User: What chemical problem does a binder face at this site on the DinB-like domain-containing protein from Deinococcus? The starting design is a 63-residue minibinder.

Target: MTGEDLALLLDESARDDEASLGAALHRAEGQVPPRVAWLVTHLSVVKREYWTALHAVLDTPLPAPELNLSALCEWEGRTVRTLSAAQLEQTLSHAGRTLTVAALLRLNARHTVWHAGQIAALSNGPRWA

Starting binder: SSDKEEKEFMKAYNLLDKGFKKLTKKQKKLFKAIKKAFENADASYLQYFQLLALYEKVKDKLQ

Expert: It has to cover a helical surface where nonpolar side chains lie among charged ones, and also meet loops with exposed polar groups. Every effect on binding here is a computational judgment of a predicted interface, so neither structures nor outcomes are measured.

User: Binder Tyr48, in helix 3, rests against target Trp38, Thr41 and Val45. What is the predicted effect of Tyr48 to Gln on affinity?

Expert: Predicted affinity decreases, and the starting design remains the current lead. The variant cannot be placed reliably, but glutamine probably covers this patch less well than a ring.

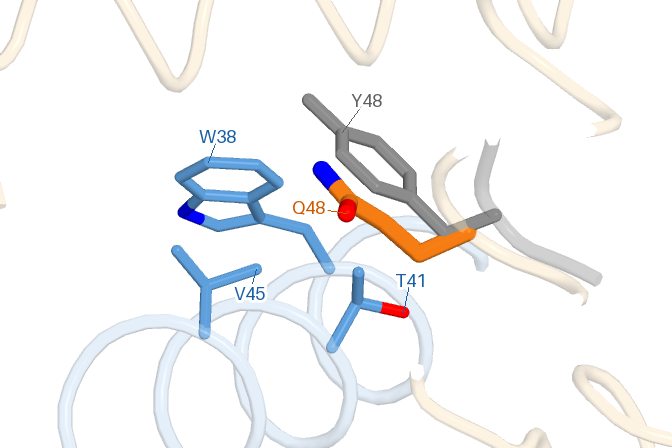
Binder Tyr48 to Gln near target Trp38, Thr41 and Val45, with the old side chain gray, the new one orange and target residues blue. These views use one predicted model apiece and draw its polar contacts as dashes; the text goes by what most predictions agree on, which may be fewer bonds.

User: Binder Phe9, in helix 1, also touches target Trp38. Would Phe9 to Glu change predicted binding?

Expert: Yes, it should bind more weakly. Its placement is uncertain, though trading an aromatic contact for a charge is a plausible cost.

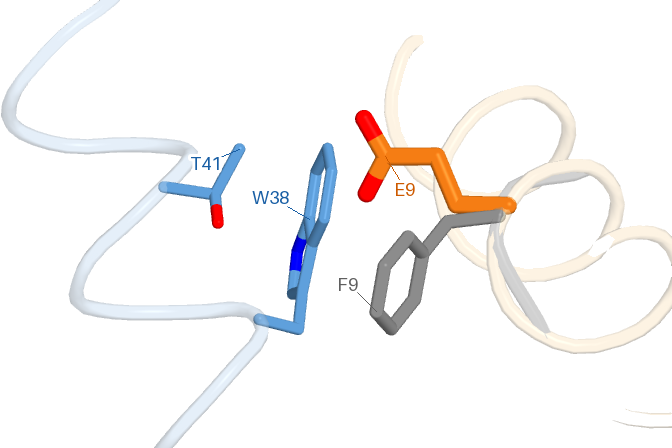
Binder Phe9 to Glu, overlaid on the earlier pose, with target Trp38 and Thr41.

User: Binder Leu46, in helix 3, shares a backbone hydrogen bond with target Pro65. Does Leu46 to Gln raise, lower or preserve modelled binding?

Expert: It roughly preserves modelled binding and is not carried forward. A backbone bond need not depend on the side chain, but the pose is too uncertain to say this one survives.

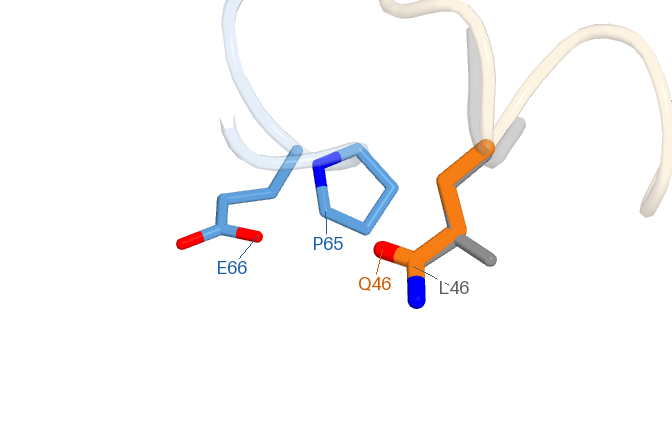
Binder Leu46 to Gln beside target Pro65 and Glu66.

User: Binder Phe31, in helix 2, has no consistent target contact. Is Phe31 to Tyr predicted to bind worse than the current lead?

Expert: No, it is predicted to bind better and becomes the current lead. Tyr31 makes no steady contact either, but binder Phe9 now meets target Ala37, and binder Tyr13 meets target Pro34. The added hydroxyl may act indirectly, by adjusting how the helices sit.

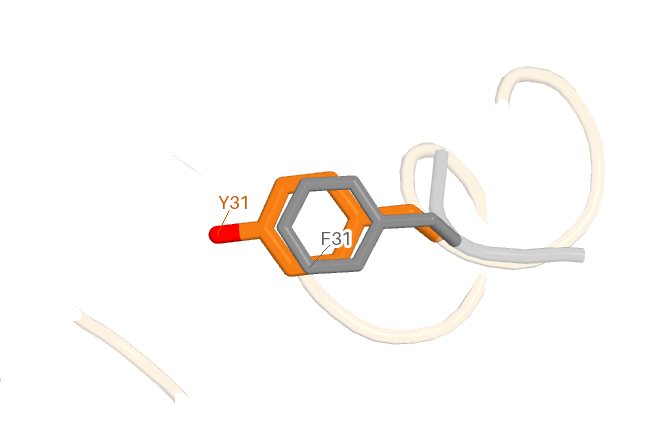
Binder Phe31 to Tyr, with no target residue close enough to show.

User: Binder Glu5 touches target Trp38 near the like charge of target Glu49, binder Phe38 touches target Ala37, and binder Leu46 lies against target Pro65. With Glu5 to Asp, Phe38 to Ala and Leu46 to Phe, would the predicted hold be firmer?

Expert: No, the predicted hold is far less firm, and no dependable pose emerges. Losing the Phe38 ring may leave a gap, but the three mutations cannot be judged separately.

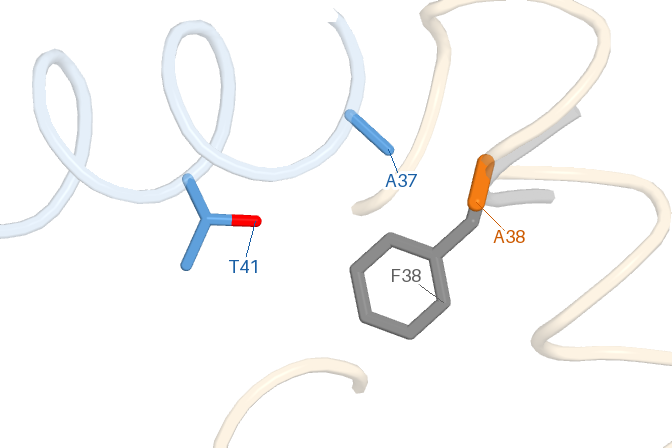
Binder Phe38 to Ala beside target Ala37 and Thr41.

User: Binder Ala41, in a loop, grazes target Leu25, Val32 and Val40. Should we expect Ala41 to Trp to bind worse?

Expert: Yes, it is expected to bind worse than the current lead. Its contacts are unresolved, but an indole may be too bulky for this recess, however nonpolar the lining.

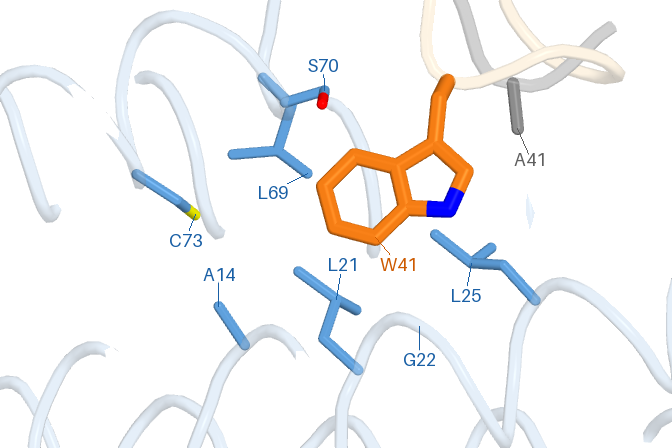
Binder Ala41 to Trp among target Ala14, Leu21, Gly22, Leu25, Leu69, Ser70 and Cys73.

User: Binder Tyr45, in helix 3, lies against target Val45, Arg48 and Pro65. How does Tyr45 to Thr affect computed affinity?

Expert: Computed affinity falls. There is no trustworthy pose, though short, branched threonine probably cannot span the surface that tyrosine covers.

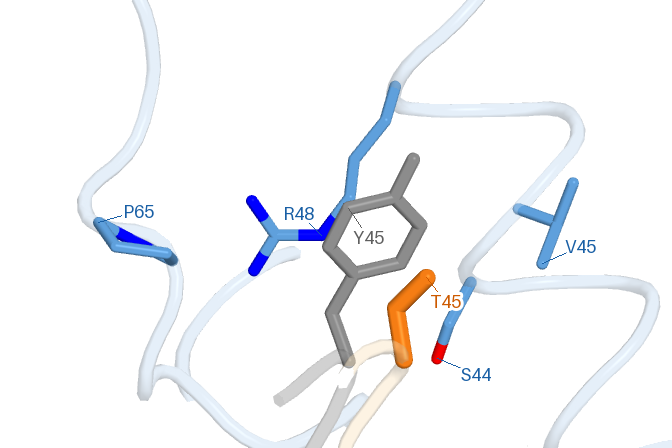
Binder Tyr45 to Thr with target Ser44, Val45, Arg48 and Pro65.

User: Back at binder Tyr48, against target Trp38, Thr41 and Val45, would Tyr48 to Val bind any differently in the prediction?

Expert: Yes, predicted binding is far weaker, with no settled placement. Since glutamine also falls short, the position seems to need the ring's reach and breadth, which neither polarity nor greasiness alone replaces.

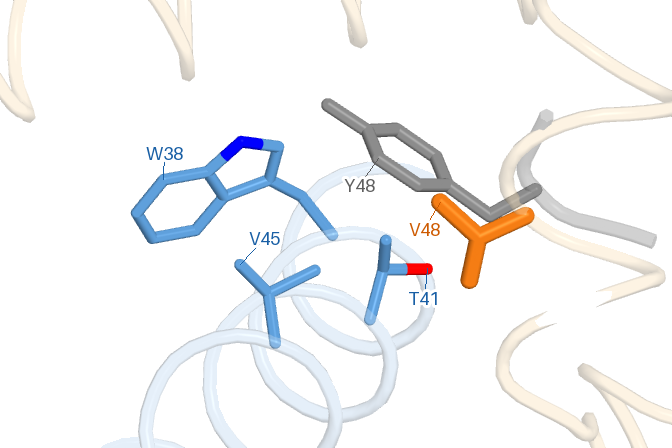
Binder Tyr48 to Val with target Trp38, Thr41 and Val45.

User: Binder loop residue Ser44 touches target Glu66. Does Ser44 to Tyr raise, lower or preserve predicted binding?

Expert: It lowers predicted binding. The new contacts are uncertain, but a large ring may crowd the loop where it approaches the target.

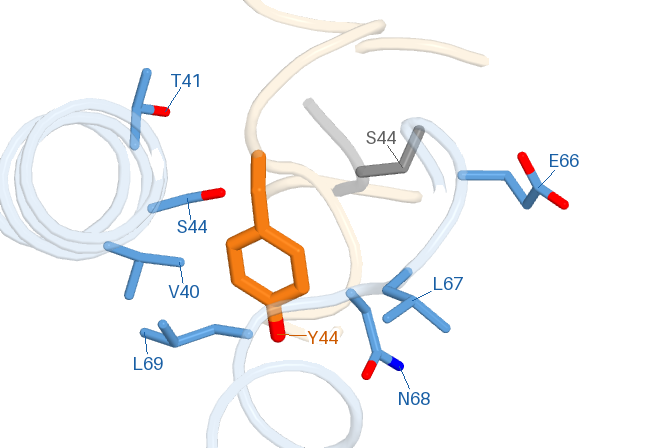
Binder Ser44 to Tyr near target Val40, Thr41, Ser44 and Glu66 through Leu69.

User: Binder Glu6, in helix 1, forms a salt bridge with target Arg35 and leans on target Trp38. Is Glu6 to Gln a worse binder in the model?

Expert: Yes, modelled binding is worse, and the pose is unclear. Glutamine keeps nearly the same shape without the charge, which suggests that the salt bridge matters.

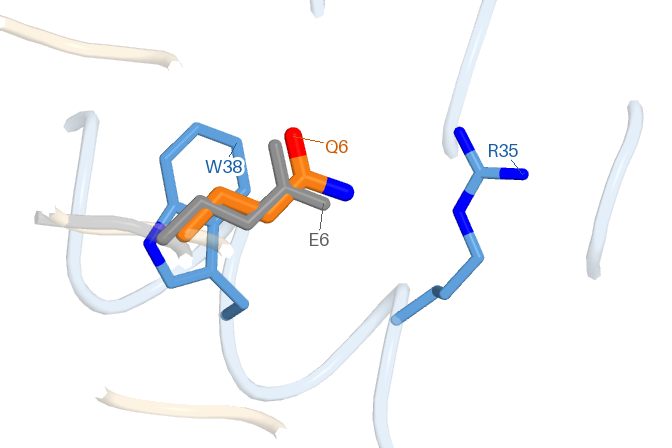
Binder Glu6 to Gln beside target Arg35 and Trp38.

User: With Glu6 to Phe at that same salt-bridging position, would the predicted grip be firmer?

Expert: No, it is predicted to be looser. Phe6 lies against target Pro34, Arg35 and Trp38, and binder Asp3 picks up a salt bridge to that arginine. However, binder Phe9 loses target Ala37, and binder Tyr13 loses target Pro34. The new contacts apparently do not replace a charge at position 6.

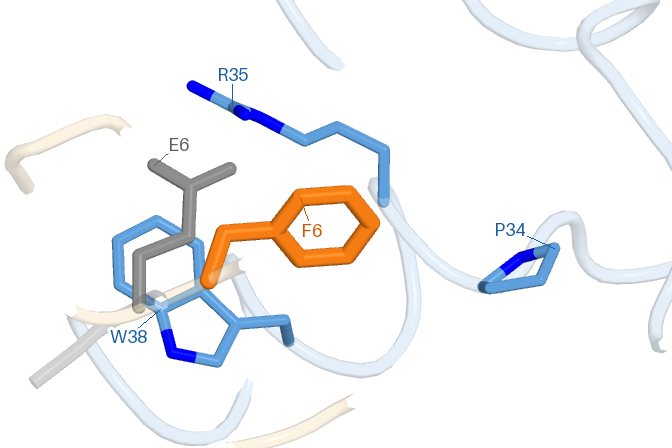
Binder Glu6 to Phe with target Pro34, Arg35 and Trp38.

User: Returning to binder Tyr45, against target Val45, Arg48 and Pro65, should we expect Tyr45 to Trp to bind worse?

Expert: Yes, it is expected to bind worse, and it has no reliable placement. With threonine also unfavorable, tyrosine's particular size or hydroxyl may be what suits this spot.

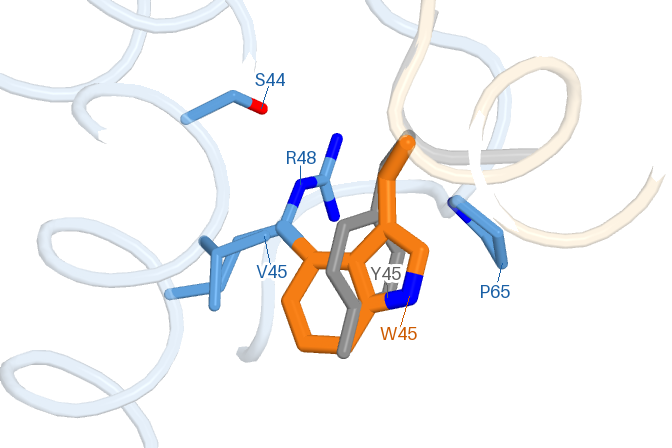
Binder Tyr45 to Trp with target Ser44, Val45, Arg48 and Pro65.

User: Binder Phe38 meets target Ala37, binder Ala41 skims target Leu25, Val32 and Val40, and binder Tyr48 covers target Trp38, Thr41 and Val45. Evaluate Phe38 to Tyr, Ala41 to Ser and Tyr48 to Arg together.

Expert: Predicted affinity drops sharply, leaving the arrangement uncertain. Losing Tyr48 would fit the earlier designs, but either of the other mutations could contribute.

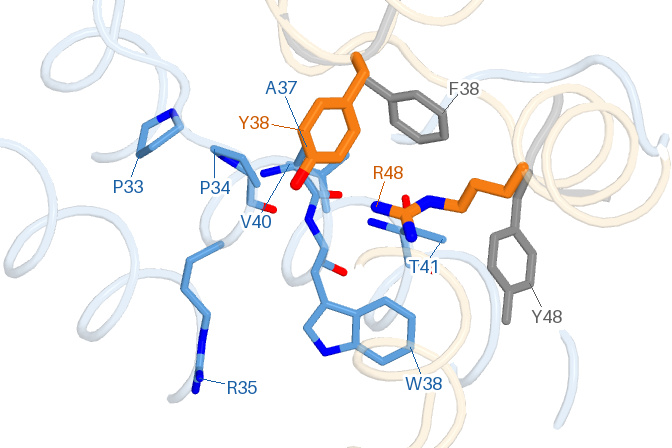
Binder Tyr48 to Arg and Phe38 to Tyr, overlaid on the earlier pose, near target residues including Pro34, Ala37, Trp38 and Thr41.

User: Binder Phe49, in helix 3, makes no steady contact with the target. Would Phe49 to Ile alter predicted binding?

Expert: Yes, it is predicted to bind far more strongly and becomes the current lead, retaining Tyr31. Ile49 also lacks a steady contact, while binder Glu39 now touches and hydrogen-bonds to target Gln31. Altered packing within the binder is possible, but the contacts do not explain so large a gain.

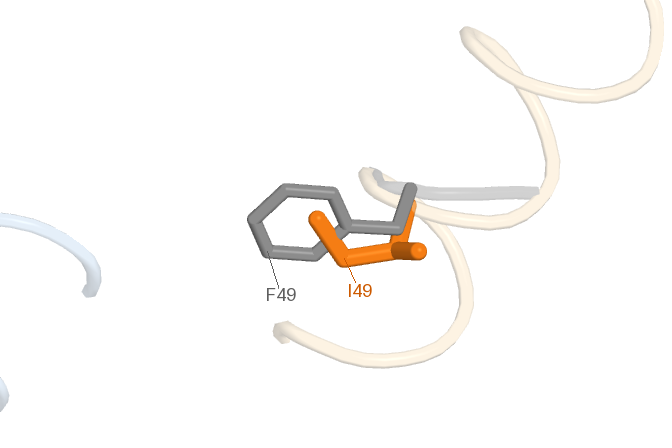
Binder Phe49 to Ile, with no target residue near enough to draw.

User: Binder Asn40 has no lasting target contact, binder Ala41 now rests on target Val32, and binder Ala43 brushes target Asn68 and Leu69. Do Asn40 to Ser, Ala41 to Gly and Ala43 to Ser together raise, lower or preserve computed binding?

Expert: They raise computed binding, and all three join the current lead. Ser40 lightly touches target Val32, Gly41 grazes target Leu25, Val32 and Val40, and Ser43 forms a backbone hydrogen bond with target Leu69. Binder Asp42 settles against target Asn68 and bonds to the target's Leu69 backbone, while binder Phe9 reaches target Thr41.

In exchange, hydrogen bonds from binder Glu39 to target Gln31 and from binder Tyr45 to target Pro65 disappear, as does binder Tyr48's contact with target Trp38. The two loops may fit together better, though no single mutation can take the credit.

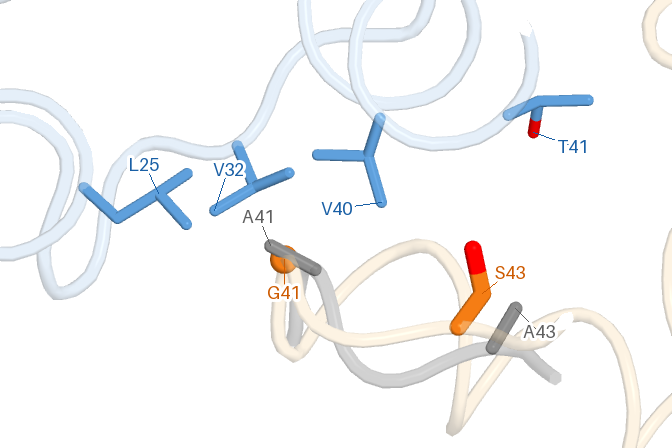
Binder Ala43 to Ser and Ala41 to Gly with target Leu25, Val32, Val40 and Thr41.

User: Binder Glu39, in helix 2, now only skims target Val32. Is Glu39 to Arg predicted to bind worse?

Expert: Yes, the prediction is far worse. Arg39 hydrogen-bonds to target Gln31 and makes a backbone bond with target Val32, but binder Phe9, Met10 and Tyr45 lose contact with target Thr41, Arg35 and Pro65, respectively. The new bonds may come with a shift that loosens packing elsewhere.

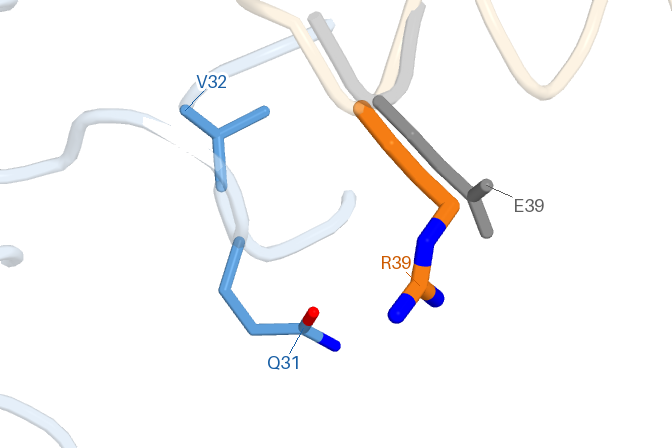
Binder Glu39 to Arg beside target Gln31 and Val32.

User: Binder Ala33, in helix 2, has no regular target contact. Would Ala33 to Ser give a firmer predicted hold?

Expert: No, the predicted hold is about the same, so the current lead stands. Ser33 makes no regular contact either, which probably explains the tolerance.

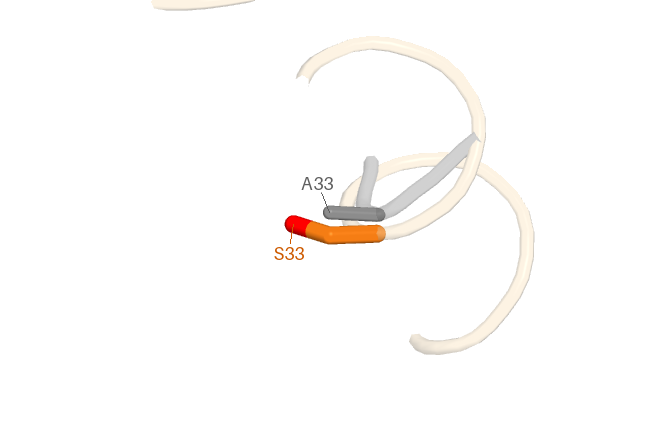
Binder Ala33 to Ser, with no target residue within drawing distance.

User: Which design comes out best overall?

Expert: The one combining Phe31 to Tyr, Asn40 to Ser, Ala41 to Gly, Ala43 to Ser and Phe49 to Ile. It is predicted to bind far better than the start, with a confidently modelled interface.

Final binder: SSDKEEKEFMKAYNLLDKGFKKLTKKQKKLYKAIKKAFESGDSSYLQYIQLLALYEKVKDKLQ

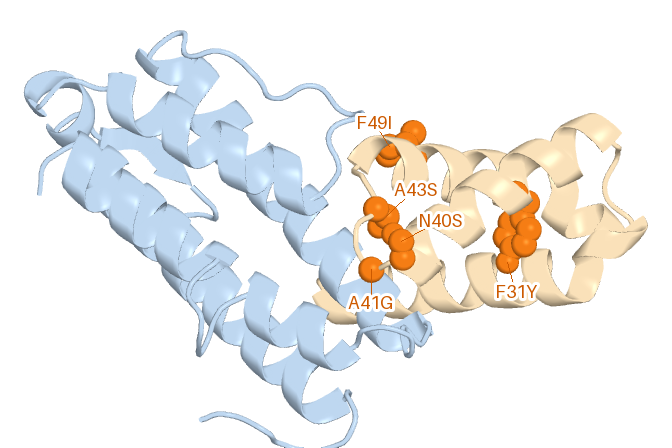
The final complex, with the target pale blue, the binder pale orange and side chains that differ from the start as orange spheres.

User: So what does this target want from a binder?

Expert: The predictions favor aromatic rings over the target's helical surface: binder Phe9 on target Ala37, Trp38 and Thr41, binder Tyr48 on target Thr41 and Val45, and binder Tyr45 on target Val45, Arg48 and Pro65. Binder Phe38 also covers target Ala37, though its contribution is never isolated. They favor a negative charge at binder position 6, opposite target Arg35.

In the binder's loop, they favor small residues at 41, 43 and 44, with Asp42 and the Ser43 backbone hydrogen-bonding along target Asn68 through Ser70. Binder Tyr31 and Ile49 help without steady target contacts, so positions behind the interface deserve attention too.

They argue against replacing the interface rings, even with a larger one at binder position 45, and against neutralizing Glu6, crowding the loop or placing arginine at 39. New contacts can look attractive and still accompany weaker predicted binding when established packing is lost.